# Heavy and light chain swaps in an antibody against Der p 2

The covered surface of the mite allergen Der p 2 consisted of hydrophobic strand residues and neighboring loops, with prolines, exposed backbone and several charged side chains. The binder was an antibody Fv. Every structure and outcome described here was computed, and none rests on a binding measurement.

Target sequence: DQVDVKDCANHEIKKVLVPGCHGSEPCIIHRGKPFQLEAVFEANQNTKTAKIEIKASIDGLEVDVPGIDPNACHYMKCPLVKGQQYDIKYTWNVPKIAPKSENVVVTVKVMGDDGVLACAIATHAKIRD

Starting Fv: VH: QITLKESGPTLVKPTQTLTLTCTFSGFPLNNALMGVSWIRQPPGKALEWLALIYGKNNKENNPSLKSRLTVTKDTSKNQVVLTMTNMDPVDTATYYCARYGFTIPFDYWGQGTLVTVSS VL: DIQMTQSPSSLSTSVGDRVTITCRASQGVSNNLAWYQQKPGKAPKLLIYEANKLQSGVASRFSGSGSGTDFTFTISSLQPEDVATYFCQQSGLDGITFGQGTKLEIK

Antibody residues are marked HC (heavy chain) or LC (light chain), and unmarked residues belong to the target. Numbering runs sequentially along each chain, without an antibody scheme. Each variant was compared with the working design, the best one up to that point.

## HC N58->Q

HC N58, in CDR-H2, rested against K100. With glutamine there, the variant ranked far better and became the working design. The new amide hydrogen-bonded to the backbone of A98 and K100, while the side chain lay against P99 and K100. The extra methylene probably brought that backbone within reach.

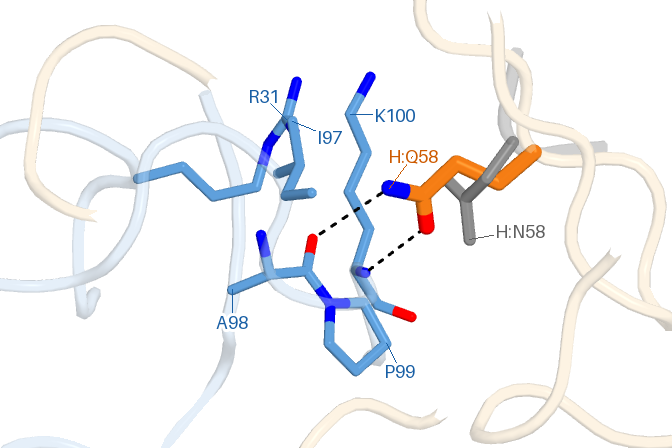
HC N58->Q beside target R31 and I97 through K100, with the old side chain gray, the new one orange and target residues blue. These views use one predicted model apiece and draw its polar contacts as dashes; the discussion ignores those that don't recur across predictions.

## HC Y100->F

In CDR-H3, HC Y100 touched I97. Removing its hydroxyl was computed to be about neutral, and tyrosine stayed. Phenylalanine still met I97, suggesting that the ring supplied the useful contact. A salt bridge also appeared between HC K56 and D59, without a net benefit.

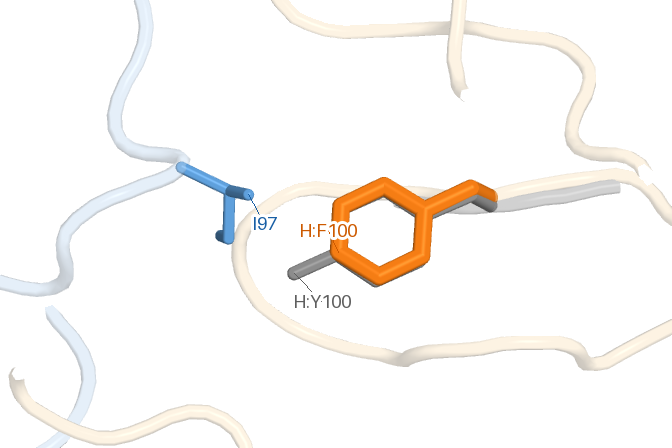
HC Y100->F next to target I97.

## HC P105->G, LC N32->Y and LC L93->I

HC P105 had no lasting target contact, LC N32 bonded to the G67 backbone, and LC L93 lay against G32, K33, N93 and V94. Together the swaps were predicted to impair binding and were dropped.

LC Y32 hydrogen-bonded to W92 and the backbone of P66 and N93, but neither LC I93 nor HC G105 engaged the target steadily. Lost leucine packing or a more flexible CDR-H3 may have outweighed the tyrosine's contacts, though the effects were not separated.

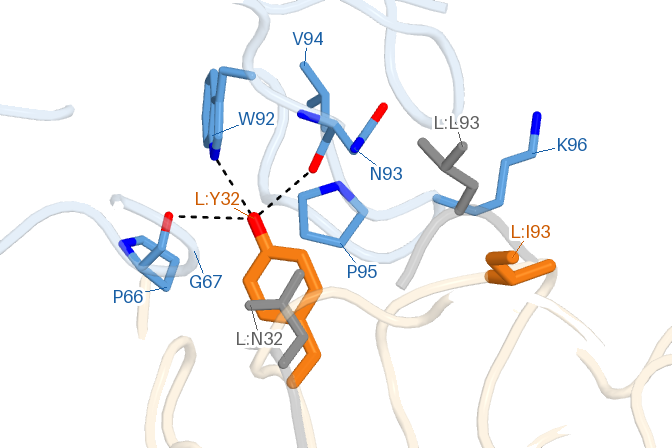
LC N32->Y and LC L93->I with target P66, G67 and W92 through K96.

## LC L93->D

This swap altered only the CDR-L3 leucine touching G32, K33, N93 and V94. It ranked worse, so leucine remained. Aspartate kept just the G32 contact, and LC S30 lost its hydrogen bond to N93. A short, charged group was probably a poor substitute for broad nonpolar packing.

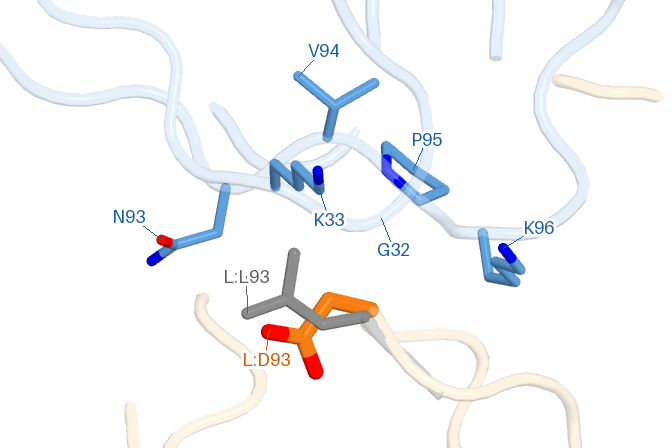
LC L93->D among target G32, K33 and N93 through K96.

## LC G92->L

LC G92, also in CDR-L3, shared a backbone-to-backbone hydrogen bond with K96. Leucine was computed to be slightly favorable and was carried forward. It preserved that bond and added contact with N93 and P95, apparently covering surface that glycine had left open.

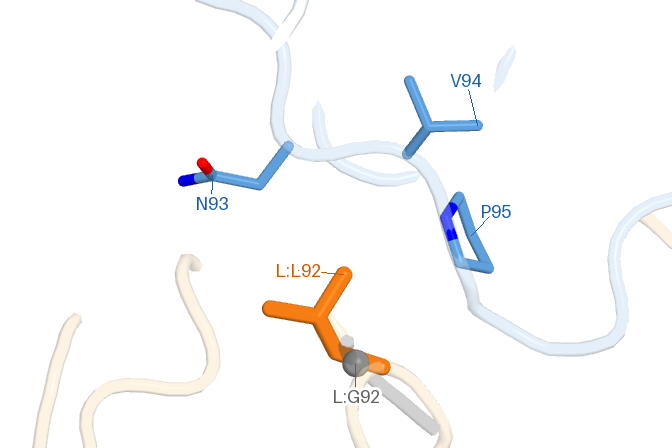
LC G92->L facing target N93, V94 and P95.

## LC L92->S

The newly placed LC L92 leaned on N93 and P95. Serine was predicted to impair binding and was not adopted. The backbone bond to K96 survived, but both packing contacts disappeared, supporting the idea that nonpolar bulk mattered here.

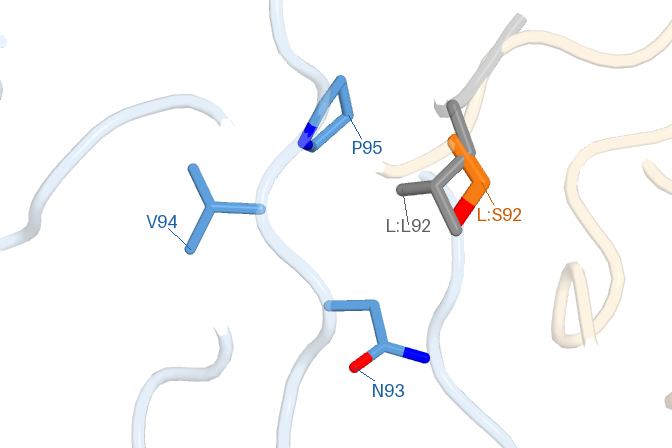
LC L92->S beside target N93, V94 and P95.

## HC F102->W

From CDR-H3, HC F102 reached I58, V63, P66, W92, A98 and P99. Tryptophan left the ranking essentially unchanged, and the working design kept phenylalanine. The larger ring met the same residues, so this hydrophobic patch seemed to accept either aromatic without rewarding extra size.

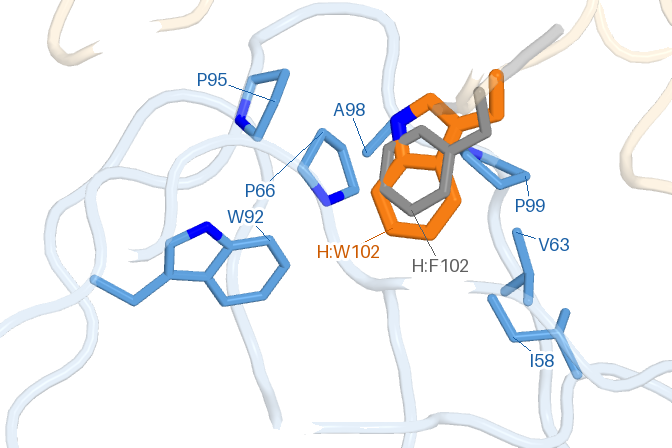
HC F102->W amid target I58, V63, P66, W92, P95, A98 and P99.

## LC L92->F

Here an aromatic ring replaced the leucine lying against N93 and P95. The swap was computed to be strongly unfavorable and was discarded. LC F92 kept the same partners, but HC F102 lost I58 and W92, and HC L33 lost V63. The bulky, rigid ring may have shifted the Fv enough to loosen the heavy chain's packing.

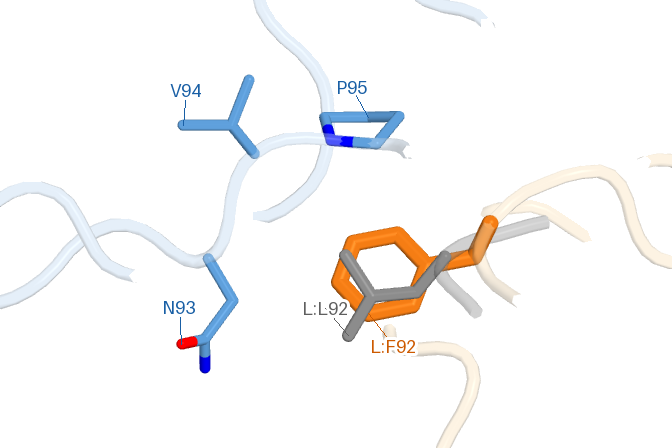
LC L92->F with target N93, V94 and P95.

## HC Q58->D, HC T103->V and LC V29->I

HC Q58 bonded to the backbone of A98 and K100, and HC T103 to that of D64, while LC V29 made no persistent contact. This variant ranked far worse, and none of its swaps was kept.

HC D58 formed salt bridges with target R31 and K100 but gave up A98 and P99. HC V103 touched V63 and lacked the D64 bond, and HC F102 again lost I58 and W92. The charge pairs apparently could not offset these losses, although no single swap could be blamed.

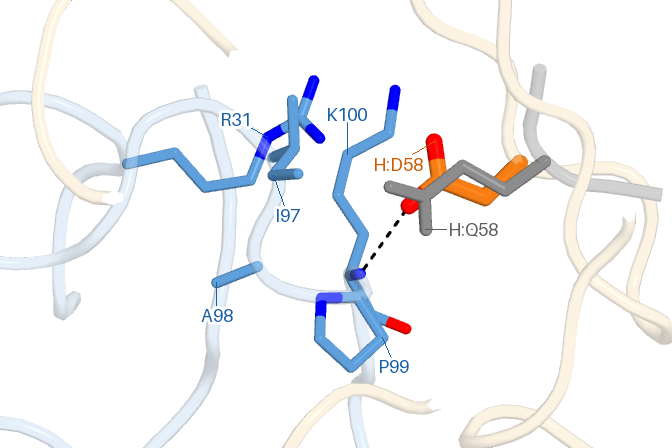
HC Q58->D near target R31 and I97 through K100.

## HC E60->D

HC E60, in CDR-H2, formed a salt bridge with target R31 and touched I97. Shortening it had little predicted effect on binding, so glutamate stayed. Aspartate maintained both interactions, suggesting that either acid had enough reach.

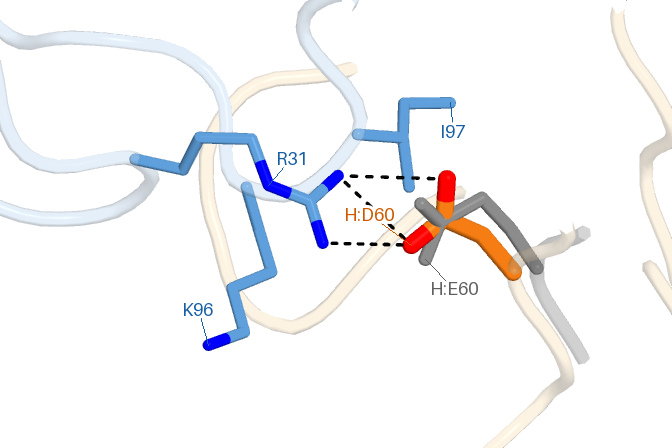
HC E60->D alongside target R31, K96 and I97.

## HC L33->V, HC N57->G and LC N31->R

HC L33, in CDR-H1, contacted I58, L61 and V63, whereas HC N57 had no regular target partner. LC N31, in CDR-L1, bonded to the backbone of G67 and I68. The combination was predicted to improve binding, and all three swaps entered the working design.

HC V33 retained I58 and V63, LC R31 traded the backbone bonds for contact with D69, and HC A32 regained D59. HC G57 had no steady contact either. Arginine may have suited the nearby negative charge, but the contacts did not clearly explain the gain.

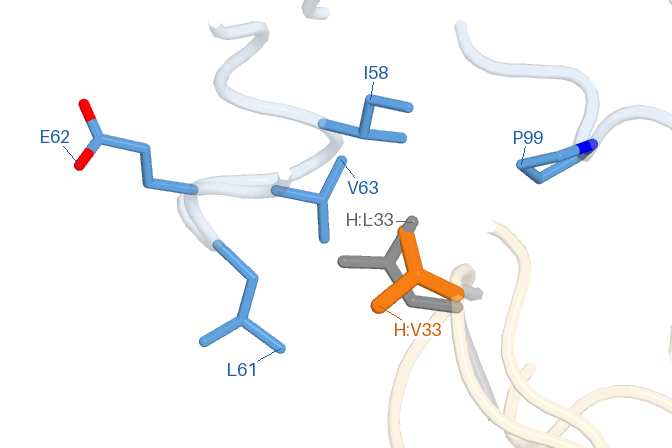
HC L33->V with target I58, L61, E62, V63 and P99.

## HC N31->T

HC N31 sat against L61 from CDR-H1. The threonine variant ranked about level and was set aside. It also touched L61, so that contact did not appear to need an amide.

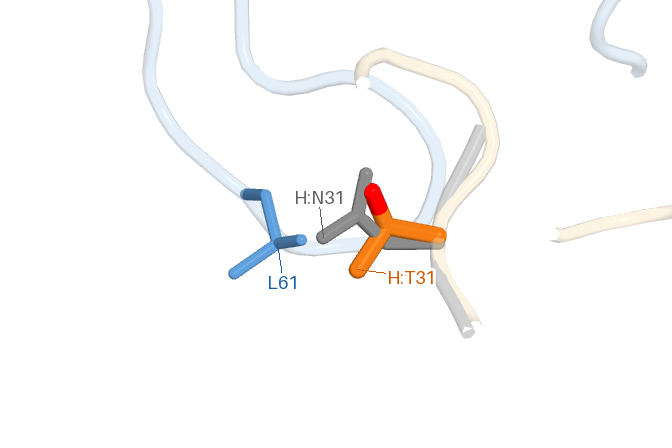
HC N31->T beside target L61.

## LC R31->N, LC N32->H and LC D94->Y

LC R31 contacted D69, LC N32 only grazed P66, G67 and P95, and LC D94 brushed K96. The computed effect was negligible, leaving the working design as it was. LC H32 sat more firmly against those same neighbors, LC N31 met G67, and LC Y94 remained peripheral. Losing the D69 contact and a bond from LC E50 to the G67 backbone may have canceled any benefit.

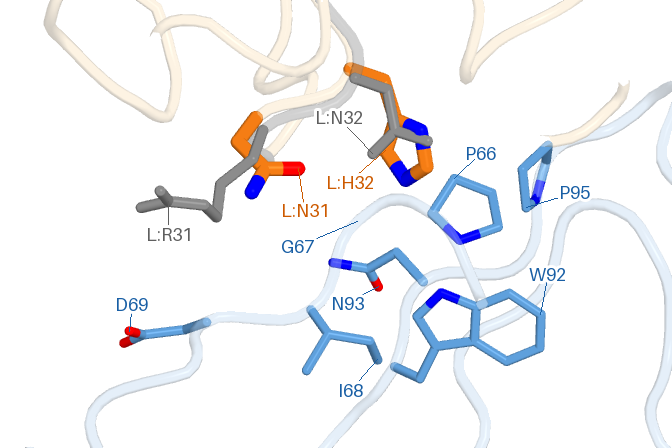
LC N32->H and LC R31->N near target P66 through D69, W92, N93 and P95.

## HC G35->A, HC E60->D and HC T103->V

HC G35 lacked a stable contact, HC E60 paired with target R31, and HC T103 bonded to the D64 backbone. The ranking hardly moved, and the swaps were not retained. HC A35 added no contact, HC D60 kept the salt bridge, and HC V103 lay along D64, V65 and P66. That packing may have compensated for the missing hydrogen bond.

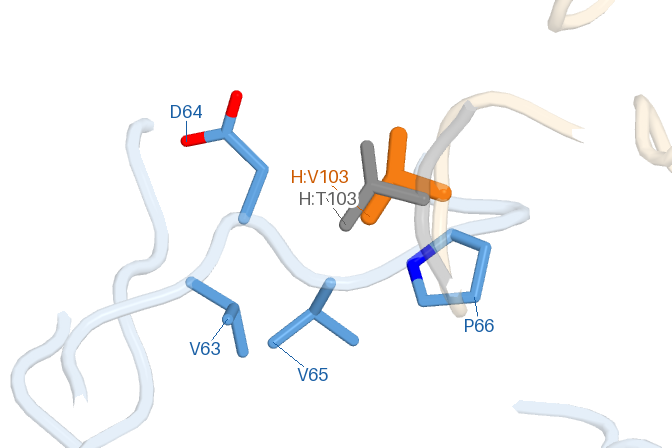
HC T103->V along target V63 through P66.

## HC K56->N, HC Q58->D and LC R31->N

HC K56 skimmed D59, HC Q58 held the backbone of A98 and K100, and LC R31 touched D69. This set was computed to be slightly unfavorable and was left out. HC N56 and HC D58 scarcely reached K100, while LC N31 recovered its bonds to the G67 and I68 backbone. Loss of the glutamine's bonds plausibly contributed, though that swap was not isolated.

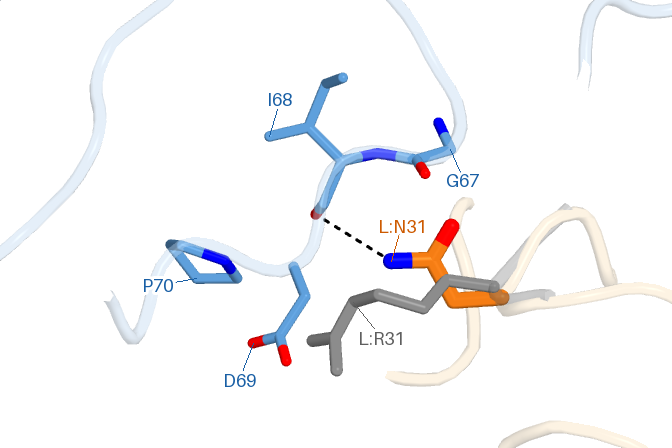
LC R31->N beside target G67 through P70.

## The resulting design and what the target favors

The best design carried HC L33->V, HC N57->G, HC N58->Q, LC N31->R and LC G92->L. It ranked far better than the start, and its interface was predicted with confidence.

Final Fv: VH: QITLKESGPTLVKPTQTLTLTCTFSGFPLNNAVMGVSWIRQPPGKALEWLALIYGKGQKENNPSLKSRLTVTKDTSKNQVVLTMTNMDPVDTATYYCARYGFTIPFDYWGQGTLVTVSS VL: DIQMTQSPSSLSTSVGDRVTITCRASQGVSRNLAWYQQKPGKAPKLLIYEANKLQSGVASRFSGSGSGTDFTFTISSLQPEDVATYFCQQSLLDGITFGQGTKLEIK

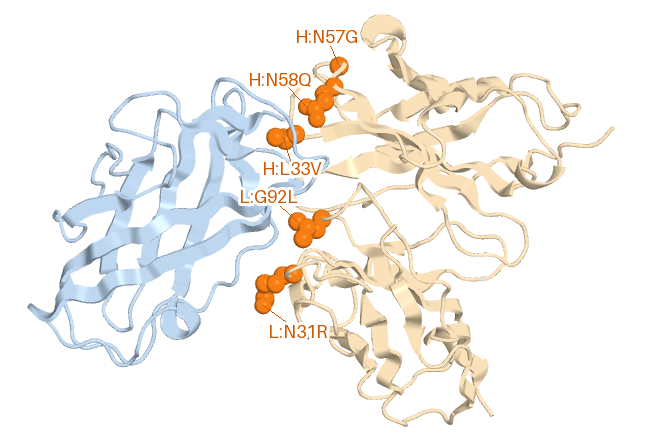
The final complex, with the target pale blue, the binder pale orange and side chains that differ from the start as orange spheres.

The predictions favor glutamine at HC 58 to reach the backbone of A98 and K100, the clearest gain from any single swap. They also favor an aromatic at HC 102 on the patch around I58, P66 and W92, with an aliphatic residue at HC 33 nearby. Tyrosine or phenylalanine at HC 100 can cover I97, and either acid at HC 60 can pair with target R31.

On the light chain, the predicted preference is for leucine at both LC 92 and LC 93, along with the backbone bond from LC 92 to K96. HC V33, HC G57 and LC R31 are supported only as a group.

The predictions argue against serine and especially phenylalanine at LC 92, and against aspartate at LC 93. Aspartate at HC 58 is suspect too, although it appeared only in combinations. New local contacts deserve caution whenever they come at the cost of the packing around HC F102.